The target is a gp53-like domain-containing protein from Enterobacteriaceae.

Target sequence: MSAFASGSGYQKLPGGYILQWGSANAGNSASTGISNTFPIPFPSGIIIITTGQIDPSYTSAQQPAAVGISSPTLTGFIAKSAAANTDAFNYLAIGY

Starting binder sequence: MSKEEIIEMLEKRIEFFEKNYGDVLGKIVLGSPDIPLEEFSGEEASDKAIKVLKYFLEYVKNN

Predicted starting complex, target first:
Amino acid sequence: MSAFASGSGYQKLPGGYILQWGSANAGNSASTGISNTFPIPFPSGIIIITTGQIDPSYTSAQQPAAVGISSPTLTGFIAKSAAANTDAFNYLAIGY
Amino acid sequence: MSKEEIIEMLEKRIEFFEKNYGDVLGKIVLGSPDIPLEEFSGEEASDKAIKVLKYFLEYVKNN
């Protein structure tokens, strides 16, 4: 399991919290979004899901499109990009 | 994952929200046992993300 590569993963924390991360896909702006699944289901609840485009081609002139999340559940979430094309992004989630 | 790797991952995500404070590029969903999940963006998202992530950063460092 690689925490810092392009892969997905999870890590159980003390106290029953779970940290999950990964690459995910956002549907284009005209779509209803793309469903993404956490590496494992959260047993009880979600505290936070964060998105953030980390794109090595990002510049002040070529910023990535914003990604929105909808329909979060214990197993995953739906993501949609403001871009005309589908877009890849990274997420970090914490729950229990 | 090692403790140090978890700390680095949390620190990098905190840095993202601090560097891009209030930016539409960083969004979050927050929840609790009794409240439906809600999406935030902008300065509110940055404030909430930094607060929650720093809490867990300290939690990991101390456990």

All structures and binding outcomes here are computed predictions, not measurements.

Round 1 introduces I28E, L30V, L37A and F56L. Against the baseline, initially the starting binder, this variant loses on predicted affinity. In the binder's first strand, Glu28 gains hydrogen bonds to target Thr50, Thr51 and Gly52 but gives up packing on Ile48, while binder Ala37 no longer reaches target Pro72. Binder Val30 and Leu56 keep their partners. The new polar contacts may not repay the lost hydrophobic surface.

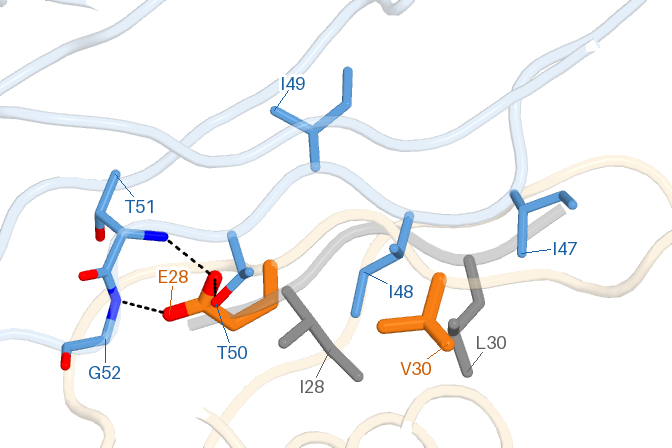
I28E and L30V beside target Ile48 and Thr50, with old side chains gray, new ones orange and target residues blue. Each close-up shows one of several predicted models, with close polar atoms joined by dashes; the text counts only contacts that most of the models share.

Round 2 tests M1S and F56V, and the model reports impaired binding. Binder Met1 packs on target Gln11 and Trp21, whereas Ser1 only grazes the surface. In the binder's second helix, Val56 leaves target Tyr17 and Ile47 for Leu13 and Leu19, and the pose shifts. Both side chains shrink, plausibly loosening the fit.

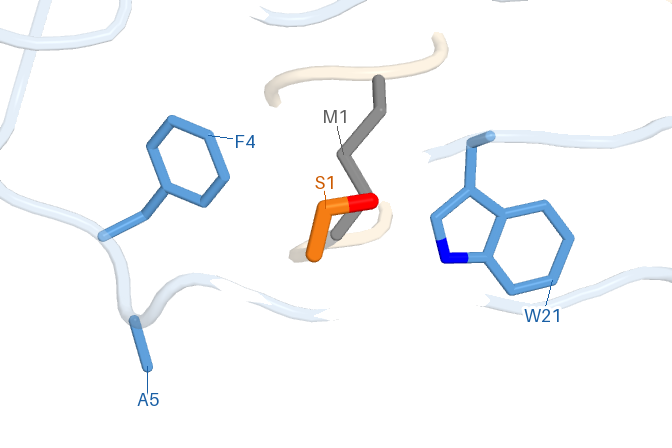
M1S near target Phe4, Ala5 and Trp21, with the old binder overlaid on the new pose.

Round 3 pairs L25M with F56R; we would expect binding to be far weaker than the baseline's. No reliable complex emerges, so the new contacts are unknown. Binder Leu25 originally rests on target Pro64, and Phe56 on Tyr17, Ile47 and Ile94. Placing a charge in the latter, largely nonpolar patch is the likelier problem.

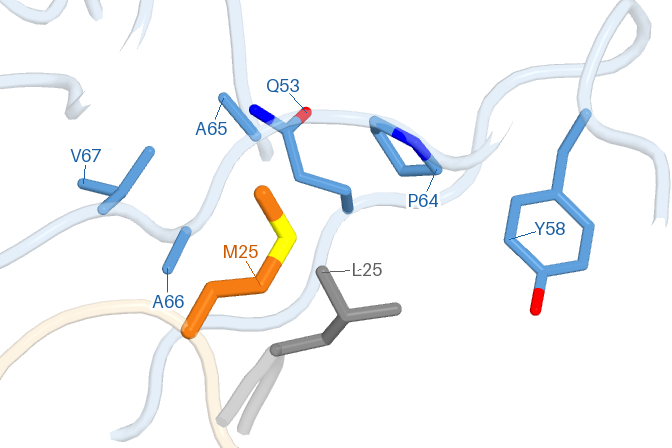
L25M near target Pro64 and Ala66, with the variant overlaid on the earlier pose.

Round 4 combines L10F and F56L, and predicted binding deteriorates sharply. The model again cannot place the binder with confidence. Leu10, in the binder's first helix, only skirts target Leu19, Leu92 and Ile94. Since Leu56 still permits docking in round 1, the bulky Phe10 may disturb packing, alone or in combination.

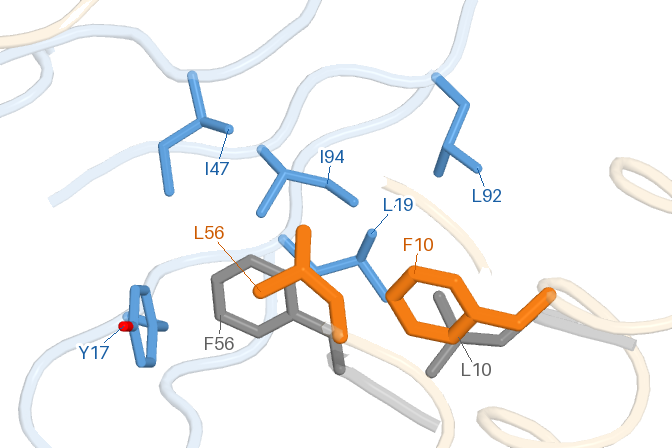
F56L and L10F beside target Tyr17, Leu19, Ile47, Leu92 and Ile94.

Round 5 makes M1R, I6V, M9L and E39M, which in silico should leave affinity about the same. Binder Arg1 keeps the backbone hydrogen bond to target Gln11. Binder Val6 loses target Leu13, and Leu9 trades Ala3, Leu19 and Leu92 for Phe4. Binder Met39 adds packing on target Ile69, so gains and losses may cancel. The baseline is unchanged.

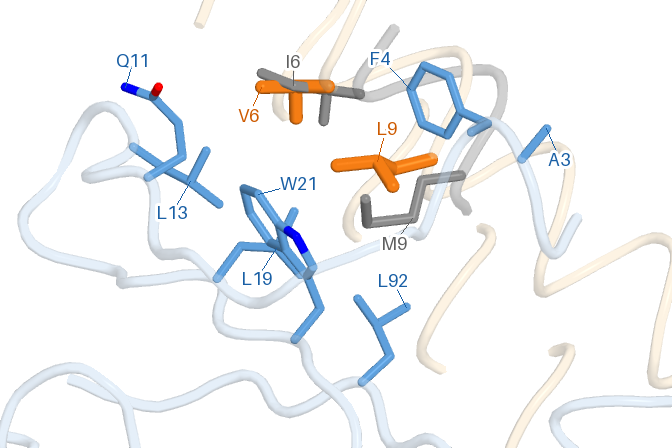
M9L and I6V near target Phe4, Gln11, Leu13 and Trp21.

Round 6 introduces F16Y, L25K, L30V and Y59L, and the variant wins on predicted affinity. Binder Lys25 exchanges packing on target Pro64 for a hydrogen bond to Gln63, and the binder's Lys27 backbone now pairs with target Ile69. Binder Tyr16 and Val30 retain their contacts. Binder Leu59 still packs on target Pro14 and Tyr17, suggesting that the old tyrosine's hydrogen bonds are dispensable. No single mutation can be credited, and all four enter the baseline.

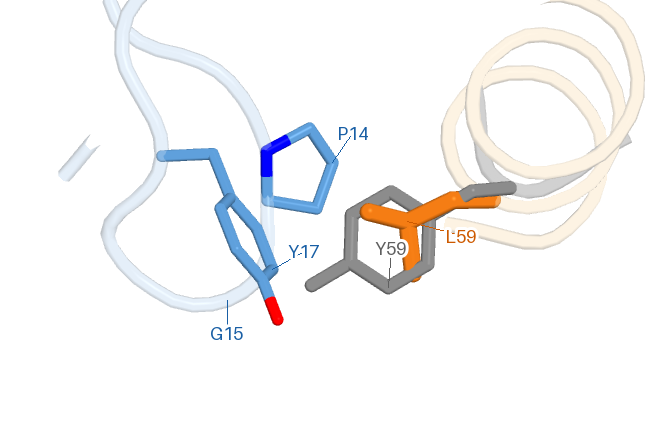
Y59L beside target Pro14, Gly15 and Tyr17.

Round 7 tests R13W and P33K, for which the model reports improved binding. In the binder's first helix, Arg13 hydrogen-bonds to target Thr50 and packs on Leu92. Trp13 instead spreads across target Phe4, Thr50 to Gly52 and Asn90 to Leu92, a broad surface that plausibly suits a flat indole ring. Binder Lys33 adds target Tyr17 to the existing Tyr96 contact, probably through its aliphatic stem. Both mutations are carried forward.

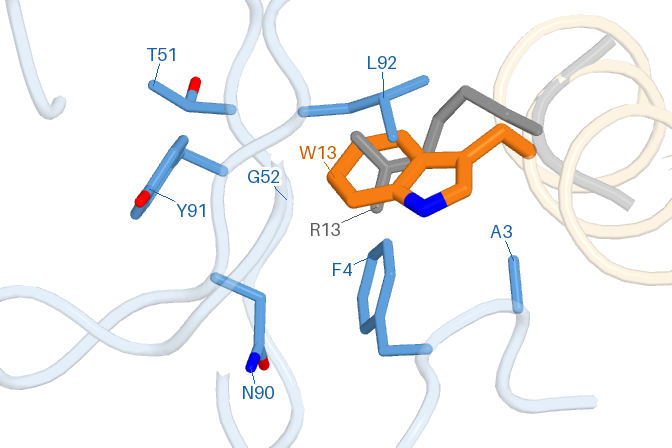
R13W among target Phe4, Thr51, Gly52, Asn90, Tyr91 and Leu92.

Round 8 pairs G31K with F56N, and binding is expected to be far weaker than the baseline's. No dependable pose is found. Binder Gly31 normally forms a backbone hydrogen bond with target Ile47, which a long side chain could hinder, while Asn56 would put a small polar amide against the hydrophobic patch. Either could be responsible.

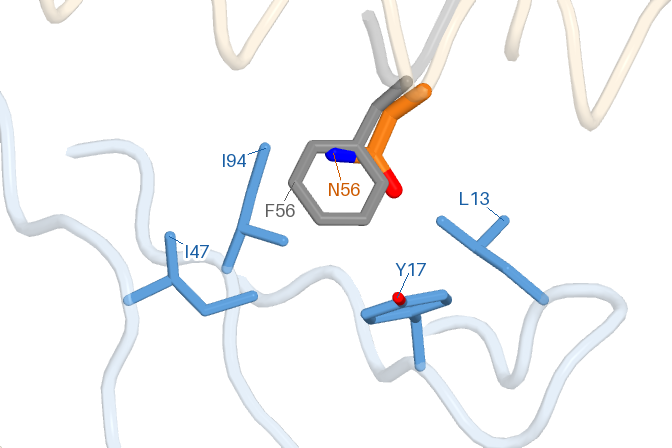
F56N beside target Leu13, Tyr17, Ile47 and Ile94.

Round 9 combines I28V and E39A; relative to the baseline, predicted binding deteriorates. Binder Val28 keeps target Thr50 and adds Ile48, while Ala39 loses only marginal contacts. However, the binder's Lys27 backbone bond to target Ile69 and its Val29 packing on Ile49 both disappear, suggesting that the strand sits less well.

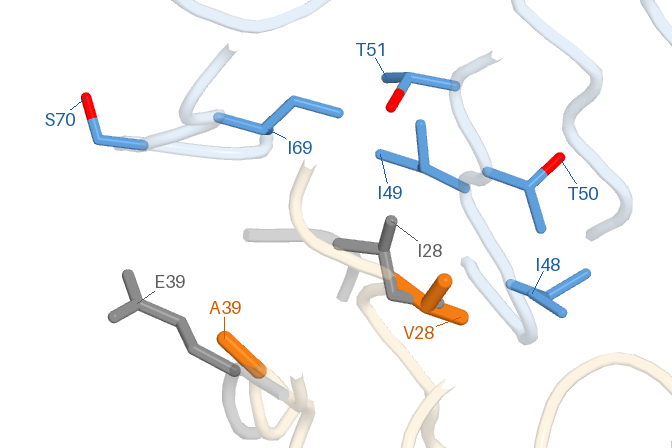
I28V and E39A near target Ile48 to Thr51, Ile69 and Ser70.

Round 10 makes F17H and V24Q, which in silico should raise affinity. Binder His17 hydrogen-bonds to target Thr50, where phenylalanine only packs. In the following binder loop, Gln24 hydrogen-bonds to target Thr51, whereas valine has no stable contact in the baseline. These threonines appear to welcome polar partners from such positions. Both mutations join the baseline.

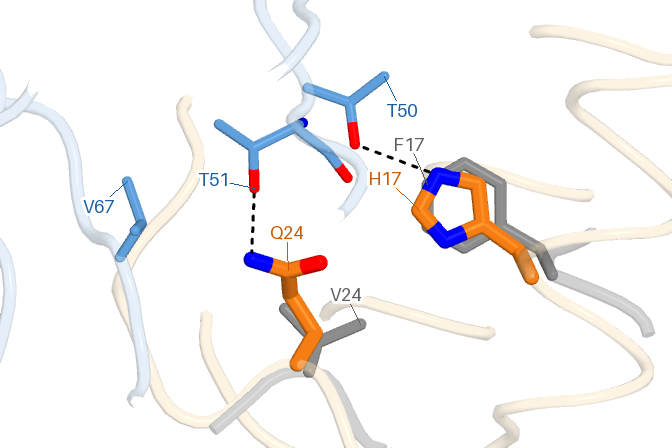
F17H and V24Q near target Thr50, Thr51 and Val67.

Round 11 introduces Y21R and G26N, and the variant loses on predicted affinity. Neither binder loop position makes substantial target contact before or after. Nearby, binder Gln24 and Lys27 lose their hydrogen bonds to target Thr51 and Ile69, respectively. Glycine at position 26 may allow a loop shape that supports both.

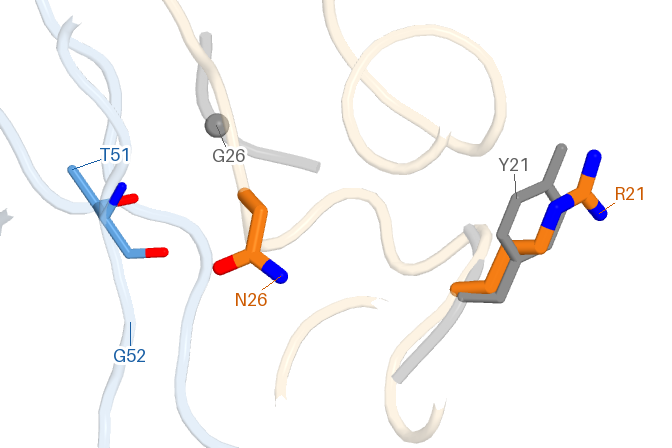
G26N and Y21R with target Thr51 and Gly52, the old binder overlaid on the new pose.

Round 12 tests I6V and G26N, and the model reports impaired binding. The shorter binder Val6 only brushes target Gln11 and Leu13, on which isoleucine packs. The same Gln24 and Lys27 hydrogen bonds vanish from the binder loop. Because I6V is also part of the neutral round 5, suspicion falls mainly on Asn26.

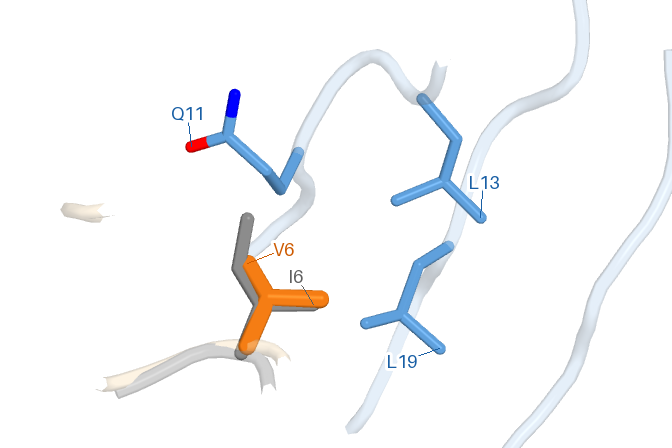
I6V beside target Gln11, Leu13 and Leu19.

Round 13 pairs K33M with L37I; we would expect far weaker binding than the baseline's. Binder Met33 retains target Tyr17 and Tyr96. Binder Ile37, branched closer to the backbone than leucine, loses target Pro72 and scarcely reaches Ile46. The binder's Lys27 bond to target Ile69 also breaks, but these changes do not fully explain so large a drop.

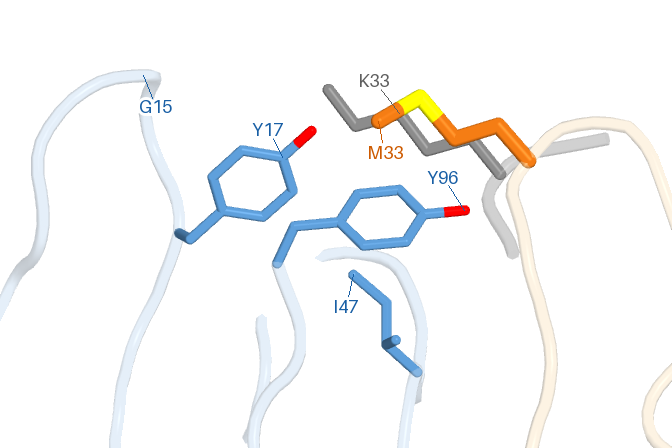
K33M beside target Gly15, Tyr17, Ile47 and Tyr96.

Round 14 combines L10K, K27G, K33L and F56Y, and predicted binding deteriorates sharply. Binder Gly27 loses the backbone bond to target Ile69, and Leu33 exchanges packing on target Tyr17 and Tyr96 for a backbone hydrogen bond to the latter. Binder Lys10 brings a charge against target Leu19, while Tyr56 keeps its partners but adds a hydroxyl among them. Burying these polar groups may be costly.

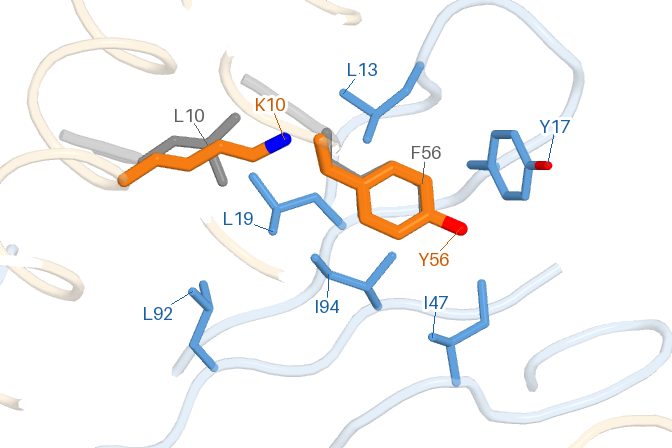
F56Y and L10K near target Tyr17, Leu19, Ile47 and Ile94.

Round 15 makes K27V and A49L, which in silico should greatly lower affinity. Leu49, in the binder's second helix, gains packing on target Ile48 and Thr50. Yet binder Val27 lacks the bond to target Ile69, and binder Val29 loses both backbone pairing and packing with target Ile49. The larger leucine may wedge the strands apart, although its effect is not isolated.

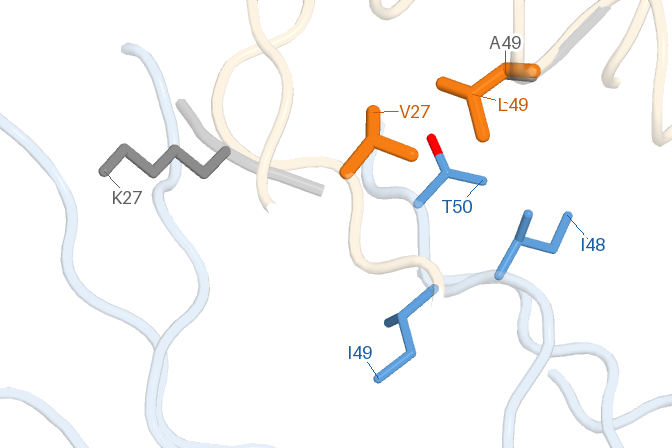
K27V and A49L near target Ile48, Ile49 and Thr50, with the old binder overlaid on the new pose.

Round 16 introduces I28V and K33M, and the variant loses on predicted affinity. Binder Val28 moves from target Thr50 to Ile48, and Met33 leaves target Tyr17 and Tyr96 for Ser44. As in round 9, target Ile69 and Ile49 lose contacts with binder Lys27 and Val29, again suggesting that isoleucine at position 28 helps seat the strand.

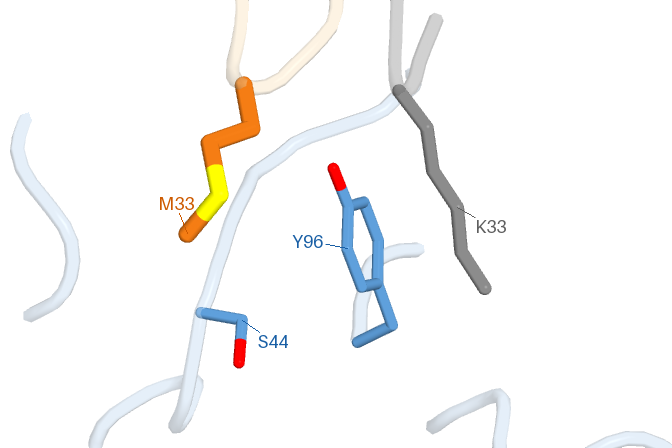
K33M with target Ser44 and Tyr96, the old binder overlaid on the new pose.

The best design is the round 10 variant, which carries R13W, F16Y, F17H, V24Q, L25K, L30V, P33K and Y59L. It has a confidently modelled interface and is predicted to bind far better than the starting binder.

Final binder sequence: MSKEEIIEMLEKWIEYHEKNYGDQKGKIVVGSKDIPLEEFSGEEASDKAIKVLKYFLELVKNN

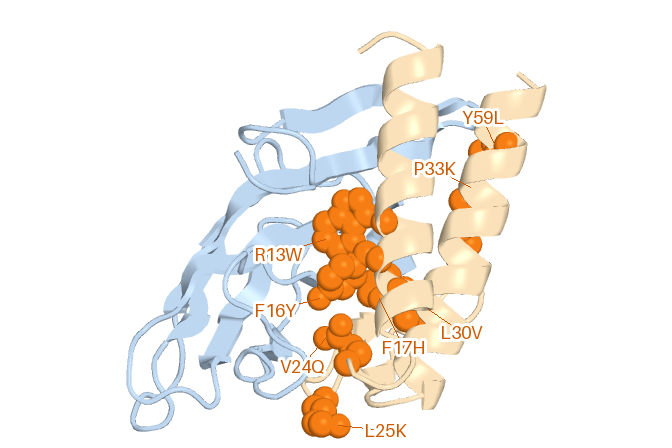
The final complex, with the target pale blue, the binder pale orange and side chains that differ from the start as orange spheres.

The predictions favor a binder whose Lys27, Val29 and Gly31 backbones hydrogen-bond to target Ile69, Ile49 and Ile47, respectively, with Gly26 and Ile28 preserved alongside. Hydrophobic side chains cover the surrounding surface: binder Phe56 on target Tyr17, Ile47 and Ile94, Leu37 on Ile46 and Pro72, and Met1, Ile6 and Met9 across Gln11, Leu13, Leu19 and Trp21. The favored additions include a large aromatic at binder position 13, hydrogen-bonding side chains at 17 and 24 for target Thr50 and Thr51, and lysine at 33 against target Tyr17 and Tyr96.

Every variant replacing binder Phe56 is predicted to bind worse, whether the substitute is smaller, polar or charged. The predictions also disfavor bulk or charge at binder position 10, enlarging Ala49, and changes that loosen the strand pairing, even when they add contacts elsewhere. Because every mutation is tested in combination, these preferences remain inferences.